# Fitting a minibinder to a plant cyclin-like domain

The binder covers a mostly helical surface of a cyclin-like domain-containing protein from Mesangiospermae, where nonpolar side chains lie among charged and polar ones. It is an 82-residue minibinder and meets this surface mainly with helices 1 and 5. All structures and outcomes here are computed, and none comes from an assay.

Target sequence: MKILGEALKLCQPINSNSISVHRPRFCTLLQLNKSAQELAAHIGEVVINKCFCTRRNPISISAADIYLACQLEDKRKTQAEICKVTGLTEVTLCKVYKELQQCPP

Starting binder: SNMAANFIRFMMRIQPRARPAYKALRAIVKNGPSKKNIRRLRRGLKRITKSKRLRRRALNAVRRARSERDLLRAAEIIAQIA

Each variant makes one swap in the reference, the best design so far. A swap carries forward only when its variant becomes the reference.

## 1. R69K

Is the R69K variant predicted to bind more tightly or more loosely than the reference?

Neither; predicted affinity is about the same. R69, in helix 5, has no steady target contact, while lysine forms a salt bridge with target E38. The pairing brings no clear gain, perhaps because water competes for both charges.

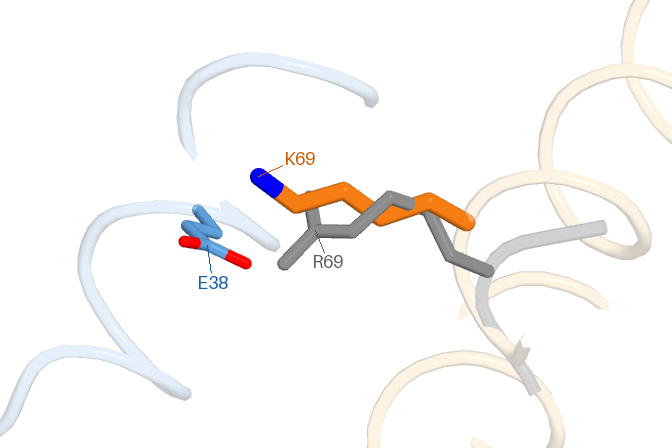
R69K beside target E38, with the old side chain gray, the new one orange and target residues blue. These views use one predicted model apiece and draw its polar contacts as dashes; the text follows the consensus of the predictions, so the two can differ.

## 2. F10E

Does F10E help or harm predicted binding?

It harms it greatly. F10, in helix 1, rests against target I43 and L68, and with glutamate the binder finds no reliable placement. Burying a charge in this nonpolar patch is probably costly.

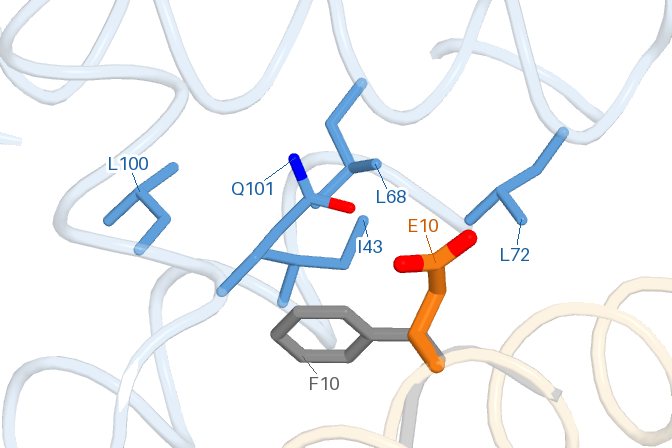
F10E laid onto the earlier pose, near target I43, L68 and L100.

## 3. E76K

Is it true that E76K would impair recognition of the target?

No, predicted recognition improves, and this variant becomes the reference. Like glutamate, lysine at this helix 5 position touches and hydrogen-bonds to target H42, but it adds a salt bridge with target E45. Turning a likely repulsion into an attraction may explain the gain. In helix 1, N6, R9 and F10 pick up contacts with target L39, L72 and V46 respectively, while F7 leaves L39.

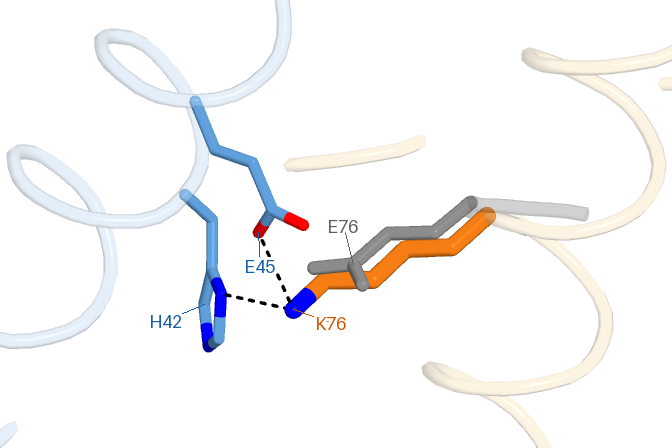
E76K with target H42 and E45.

## 4. L72H

Is the binder predicted to be worse after L72H?

Yes, far worse. The binder's own L72, in helix 5, leans on target H42, and histidine leaves the docking uncertain. A polar ring may be a poor substitute for leucine's nonpolar cover.

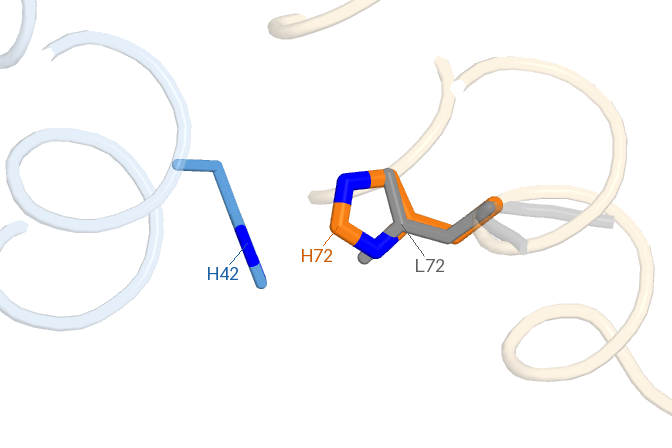
Binder L72H laid onto the earlier pose, beside target H42.

## 5. R9W

Should R9W give a tighter or a looser binder?

Much looser, by prediction. R9, in helix 1, lies against target L72 and hydrogen-bonds to its backbone. With tryptophan, no dependable complex emerges. The rigid ring probably cannot reproduce arginine's flexible reach.

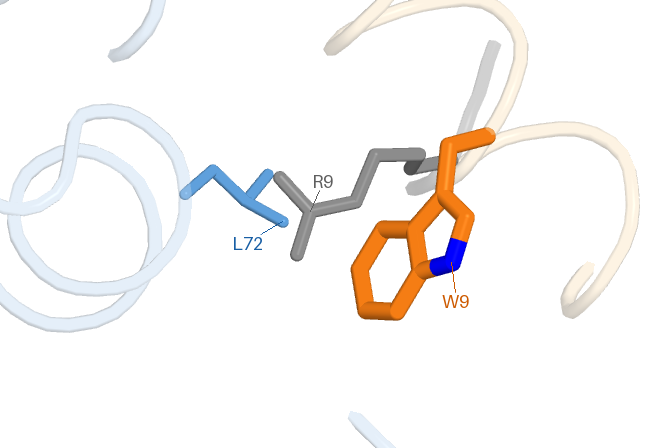
R9W beside target L72.

## 6. F7L

Is F7L expected to help or to harm binding?

To harm it. F7, in helix 1, covers target H42 and V46, whereas leucine meets target Q71 and L72 in a shifted pose. Binder M3 loses target L39, M11 loses V46, and A79 loses its backbone hydrogen bond to K50. The aromatic ring seems to keep the helix in register.

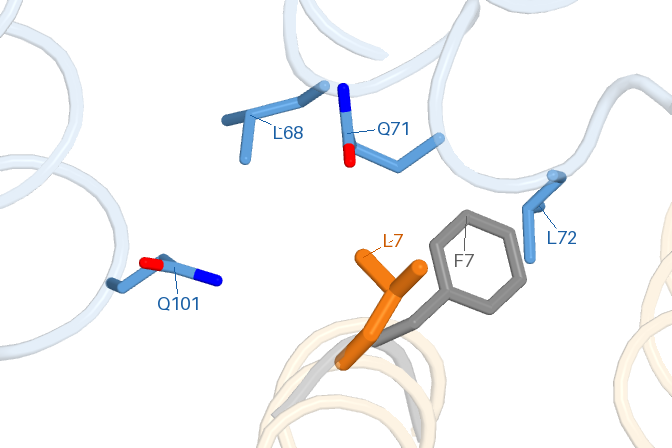
F7L with the old binder laid onto the new pose, near target L68, Q71 and L72.

## 7. F10L

Would F10L impair recognition of the target?

Yes, predicted recognition suffers severely. F10 now touches target I43, V46 and L68, but the leucine variant has no trustworthy pose. Nonpolar character alone appears insufficient here, and leucine's branched shape may fit badly.

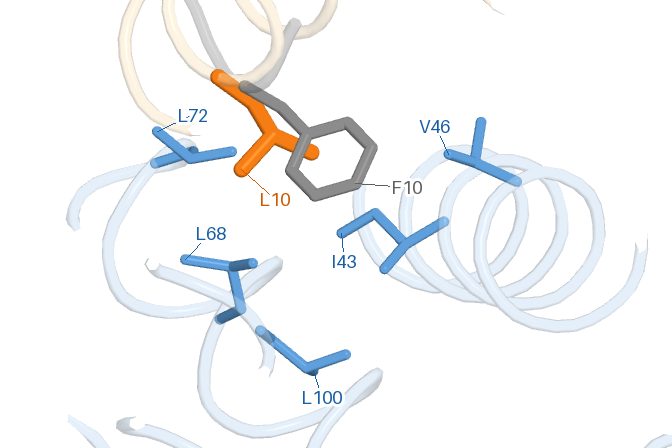
F10L among target I43, V46 and L68.

## 8. P16M

Does P16M make a worse binder than the reference?

Yes, predicted binding is much worse. P16, in helix 2, has no steady target contact, yet methionine leaves the binder's placement unresolved. Contacts do not explain this; proline may shape the turn after helix 1.

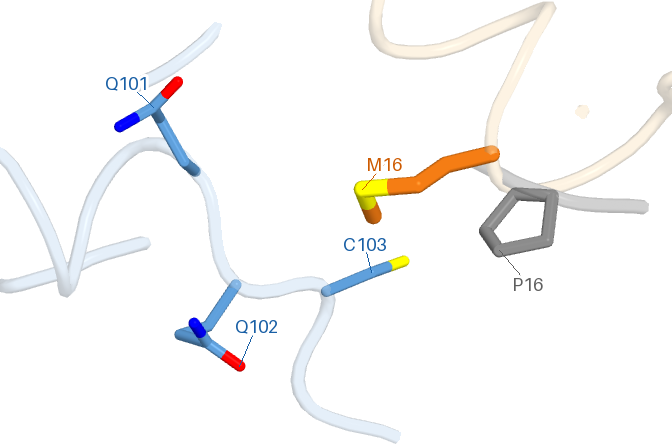
P16M laid onto the earlier pose, near target Q101, Q102 and C103.

## 9. N2D

Does N2D tighten or loosen modelled binding?

Neither; it roughly matches the reference. Neither residue holds a target contact from this loop at the binder's N-terminus, which probably leaves room for a charge. Nearby, F7 regains target L39, while N6 loses L39 and a hydrogen bond to target E73.

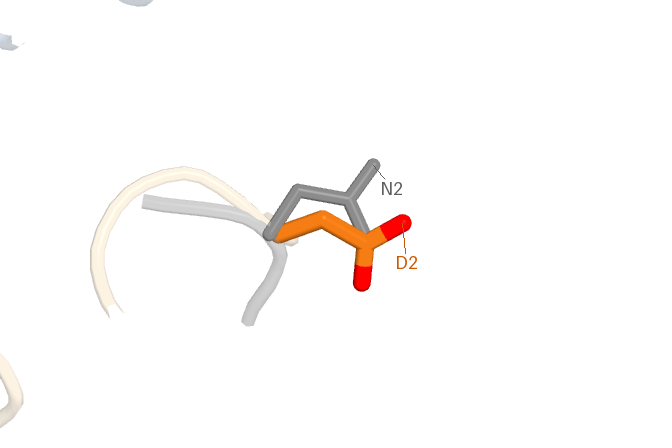
N2D, with no target residue close enough to draw.

## 10. L72K

Is L72K a help or a harm to predicted binding?

A serious harm. Binder L72 again gives up its fit against target H42, and no convincing pose remains. Together with the histidine result, this suggests a need for nonpolar contact here.

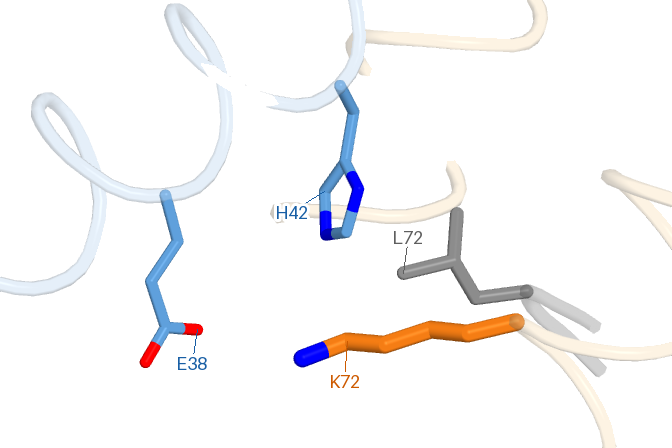
Binder L72K laid onto the earlier pose, near target E38 and H42.

## 11. M3H

Is it fair to expect M3H to impair recognition?

Yes, the predicted loss is large. M3, early in helix 1, stretches across target S35, E38, L39 and H42. With histidine the complex is poorly defined, perhaps because a stiff polar ring cannot follow that surface.

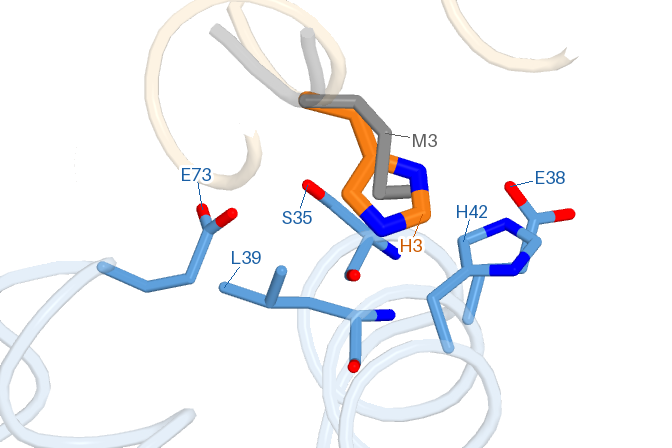
M3H with target S35, E38, L39 and H42.

## 12. N6D

Is this a worse binder after N6D?

Yes, far worse in the prediction. N6, in helix 1, touches target L39 and L72 and hydrogen-bonds to E73. Aspartate, which yields no settled pose, has a similar shape but lacks the amide donor and would probably repel E73.

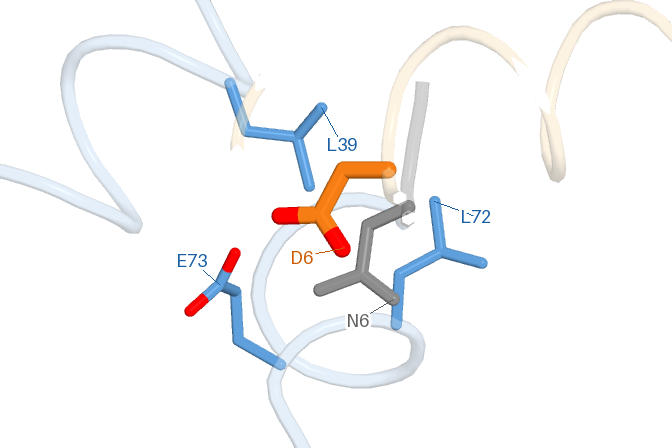
N6D laid onto the earlier pose, near target L39, L72 and E73.

## 13. N6T

Is the N6T variant tighter or looser than the reference?

It is predicted to be far looser, with no reliable docking. Threonine is neutral, so charge cannot be the whole story at position 6. Its short, branched side chain may miss target E73 and sit awkwardly by target L39 and L72.

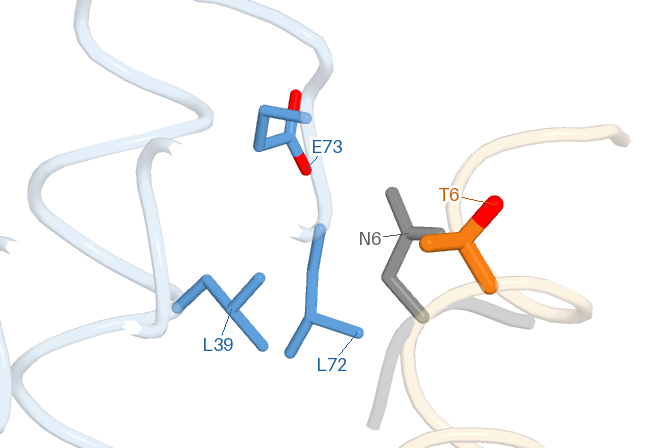
N6T laid onto the earlier pose, near target L39, L72 and E73.

## 14. M3A

Does M3A help or harm computed binding?

It harms it badly, and the binder's position becomes uncertain. Alanine is nonpolar but probably too short to span the target surface from S35 to H42 that methionine covers.

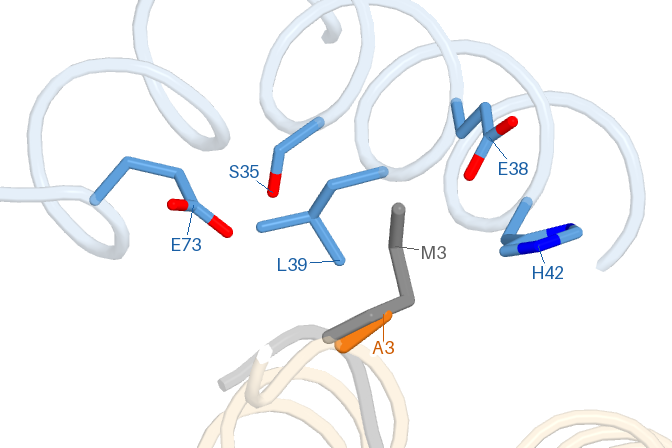
M3A with target S35, E38, L39 and H42.

## 15. M11Q

Is it true that M11Q would weaken recognition?

Yes, predicted recognition falls sharply. M11, in helix 1, rests on target V46, and glutamine gives no credible pose. The side chains are similar in length, so the likely problem is a polar amide facing valine.

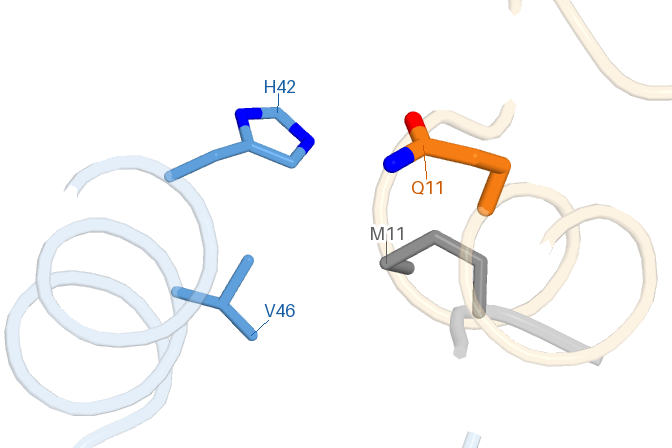
M11Q near target H42 and V46.

## 16. A79V

Is the binder expected to bind worse with A79V?

Yes, much worse. A79, in helix 5, makes a backbone hydrogen bond to target K50. Valine has the same backbone atoms, yet the docking becomes unreliable. Its branched side chain may crowd the interface or strain the helix.

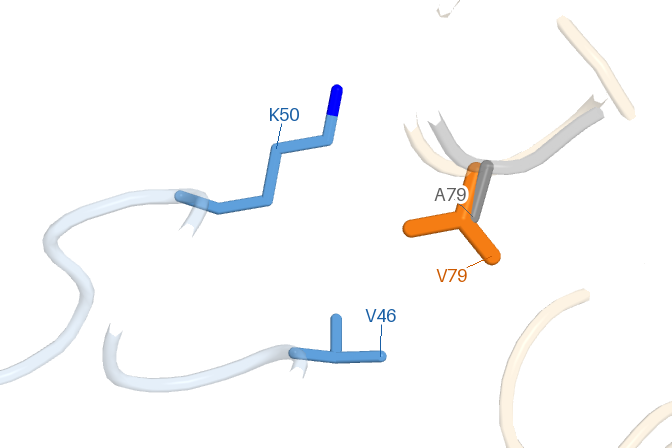
A79V laid onto the earlier pose, near target V46 and K50.

## 17. Q80N

Does Q80N make the binder tighter or looser?

Tighter, by prediction, and this variant becomes the reference. Near the end of helix 5, glutamine only grazes target K50, and the shorter asparagine just brushes target N49. Such faint contacts do not explain the gain.

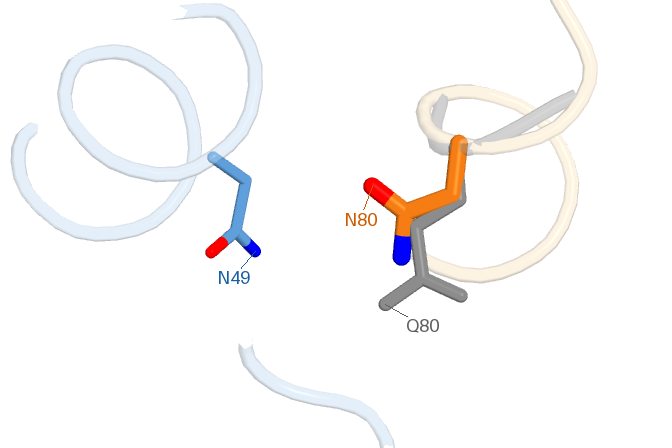
Q80N with the old binder laid onto the new pose, beside target N49.

## 18. M3L

Will M3L help or harm binding?

Neither, really; the prediction is about level. Leucine keeps methionine's contacts with target E38 and L39 and also reaches H42, while binder N6 loses a hydrogen bond to the backbone of target L72. Unlike histidine or alanine, leucine seems to supply enough nonpolar bulk.

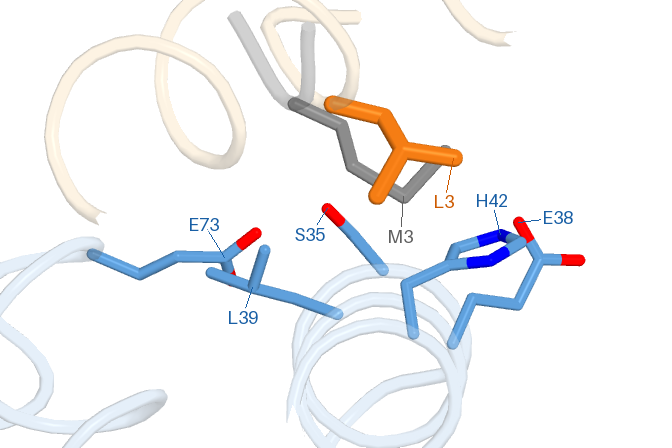
M3L with target E38, L39 and H42.

## 19. F10A

Would F10A impair recognition of the target?

No, predicted recognition improves greatly, and this variant becomes the reference. F10 touches target I43, V46, L68 and L100, and alanine keeps only I43 and L68. However, binder M11 now reaches I43, and R13 lies against L68 and hydrogen-bonds to target Q71 in place of Q101. N6 and R9 lose their hydrogen bonds to the backbone of target L72.

Removing the ring may let helix 1 settle into a better fit. Leucine would neither match the ring's shape nor free as much room, and glutamate would bury a charge.

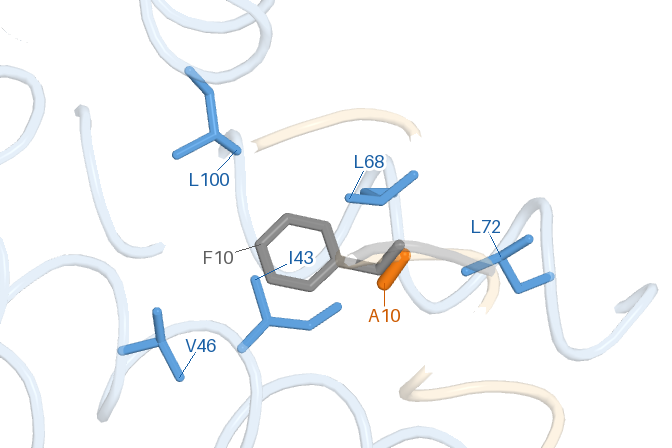
F10A among target I43, V46, L68 and L100.

## The resulting design

The best design carries F10A+E76K+Q80N. It is predicted to bind far better than the start, with a confidently modelled interface in which N80 hydrogen-bonds to target N49.

Final binder: SNMAANFIRAMMRIQPRARPAYKALRAIVKNGPSKKNIRRLRRGLKRITKSKRLRRRALNAVRRARSERDLLRAAKIIANIA

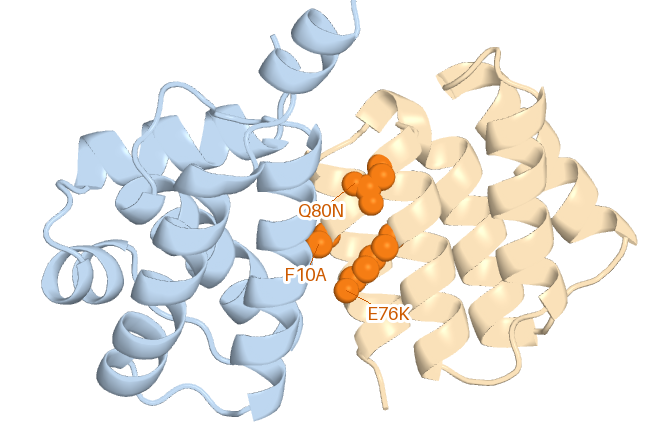
The whole final complex, with the target pale blue, the binder pale orange and the changed side chains as orange spheres.

## What does this target want from a binder?

The predictions favor a closely fitted helix 1. They call for methionine or leucine at position 3 over target L39, phenylalanine at 7 over H42 and V46, alanine at 10 against I43 and L68, and methionine at 11 on I43 and V46. N6 offers an amide to target E73, and R9 lies along target L72. R13 and I14 extend the interface to target Q71 and F52, though neither was varied.

In helix 5, they favor leucine at 72 against target H42, lysine at 76 facing E45, alanine at 79 and asparagine at 80.

They argue against polar replacements at binder positions 3, 10, 11 and 72, alanine at 3, leucine at 7 or 10, aspartate or threonine at 6, and added bulk at 9 or 79. P16 also appears worth keeping, despite having no steady target contact.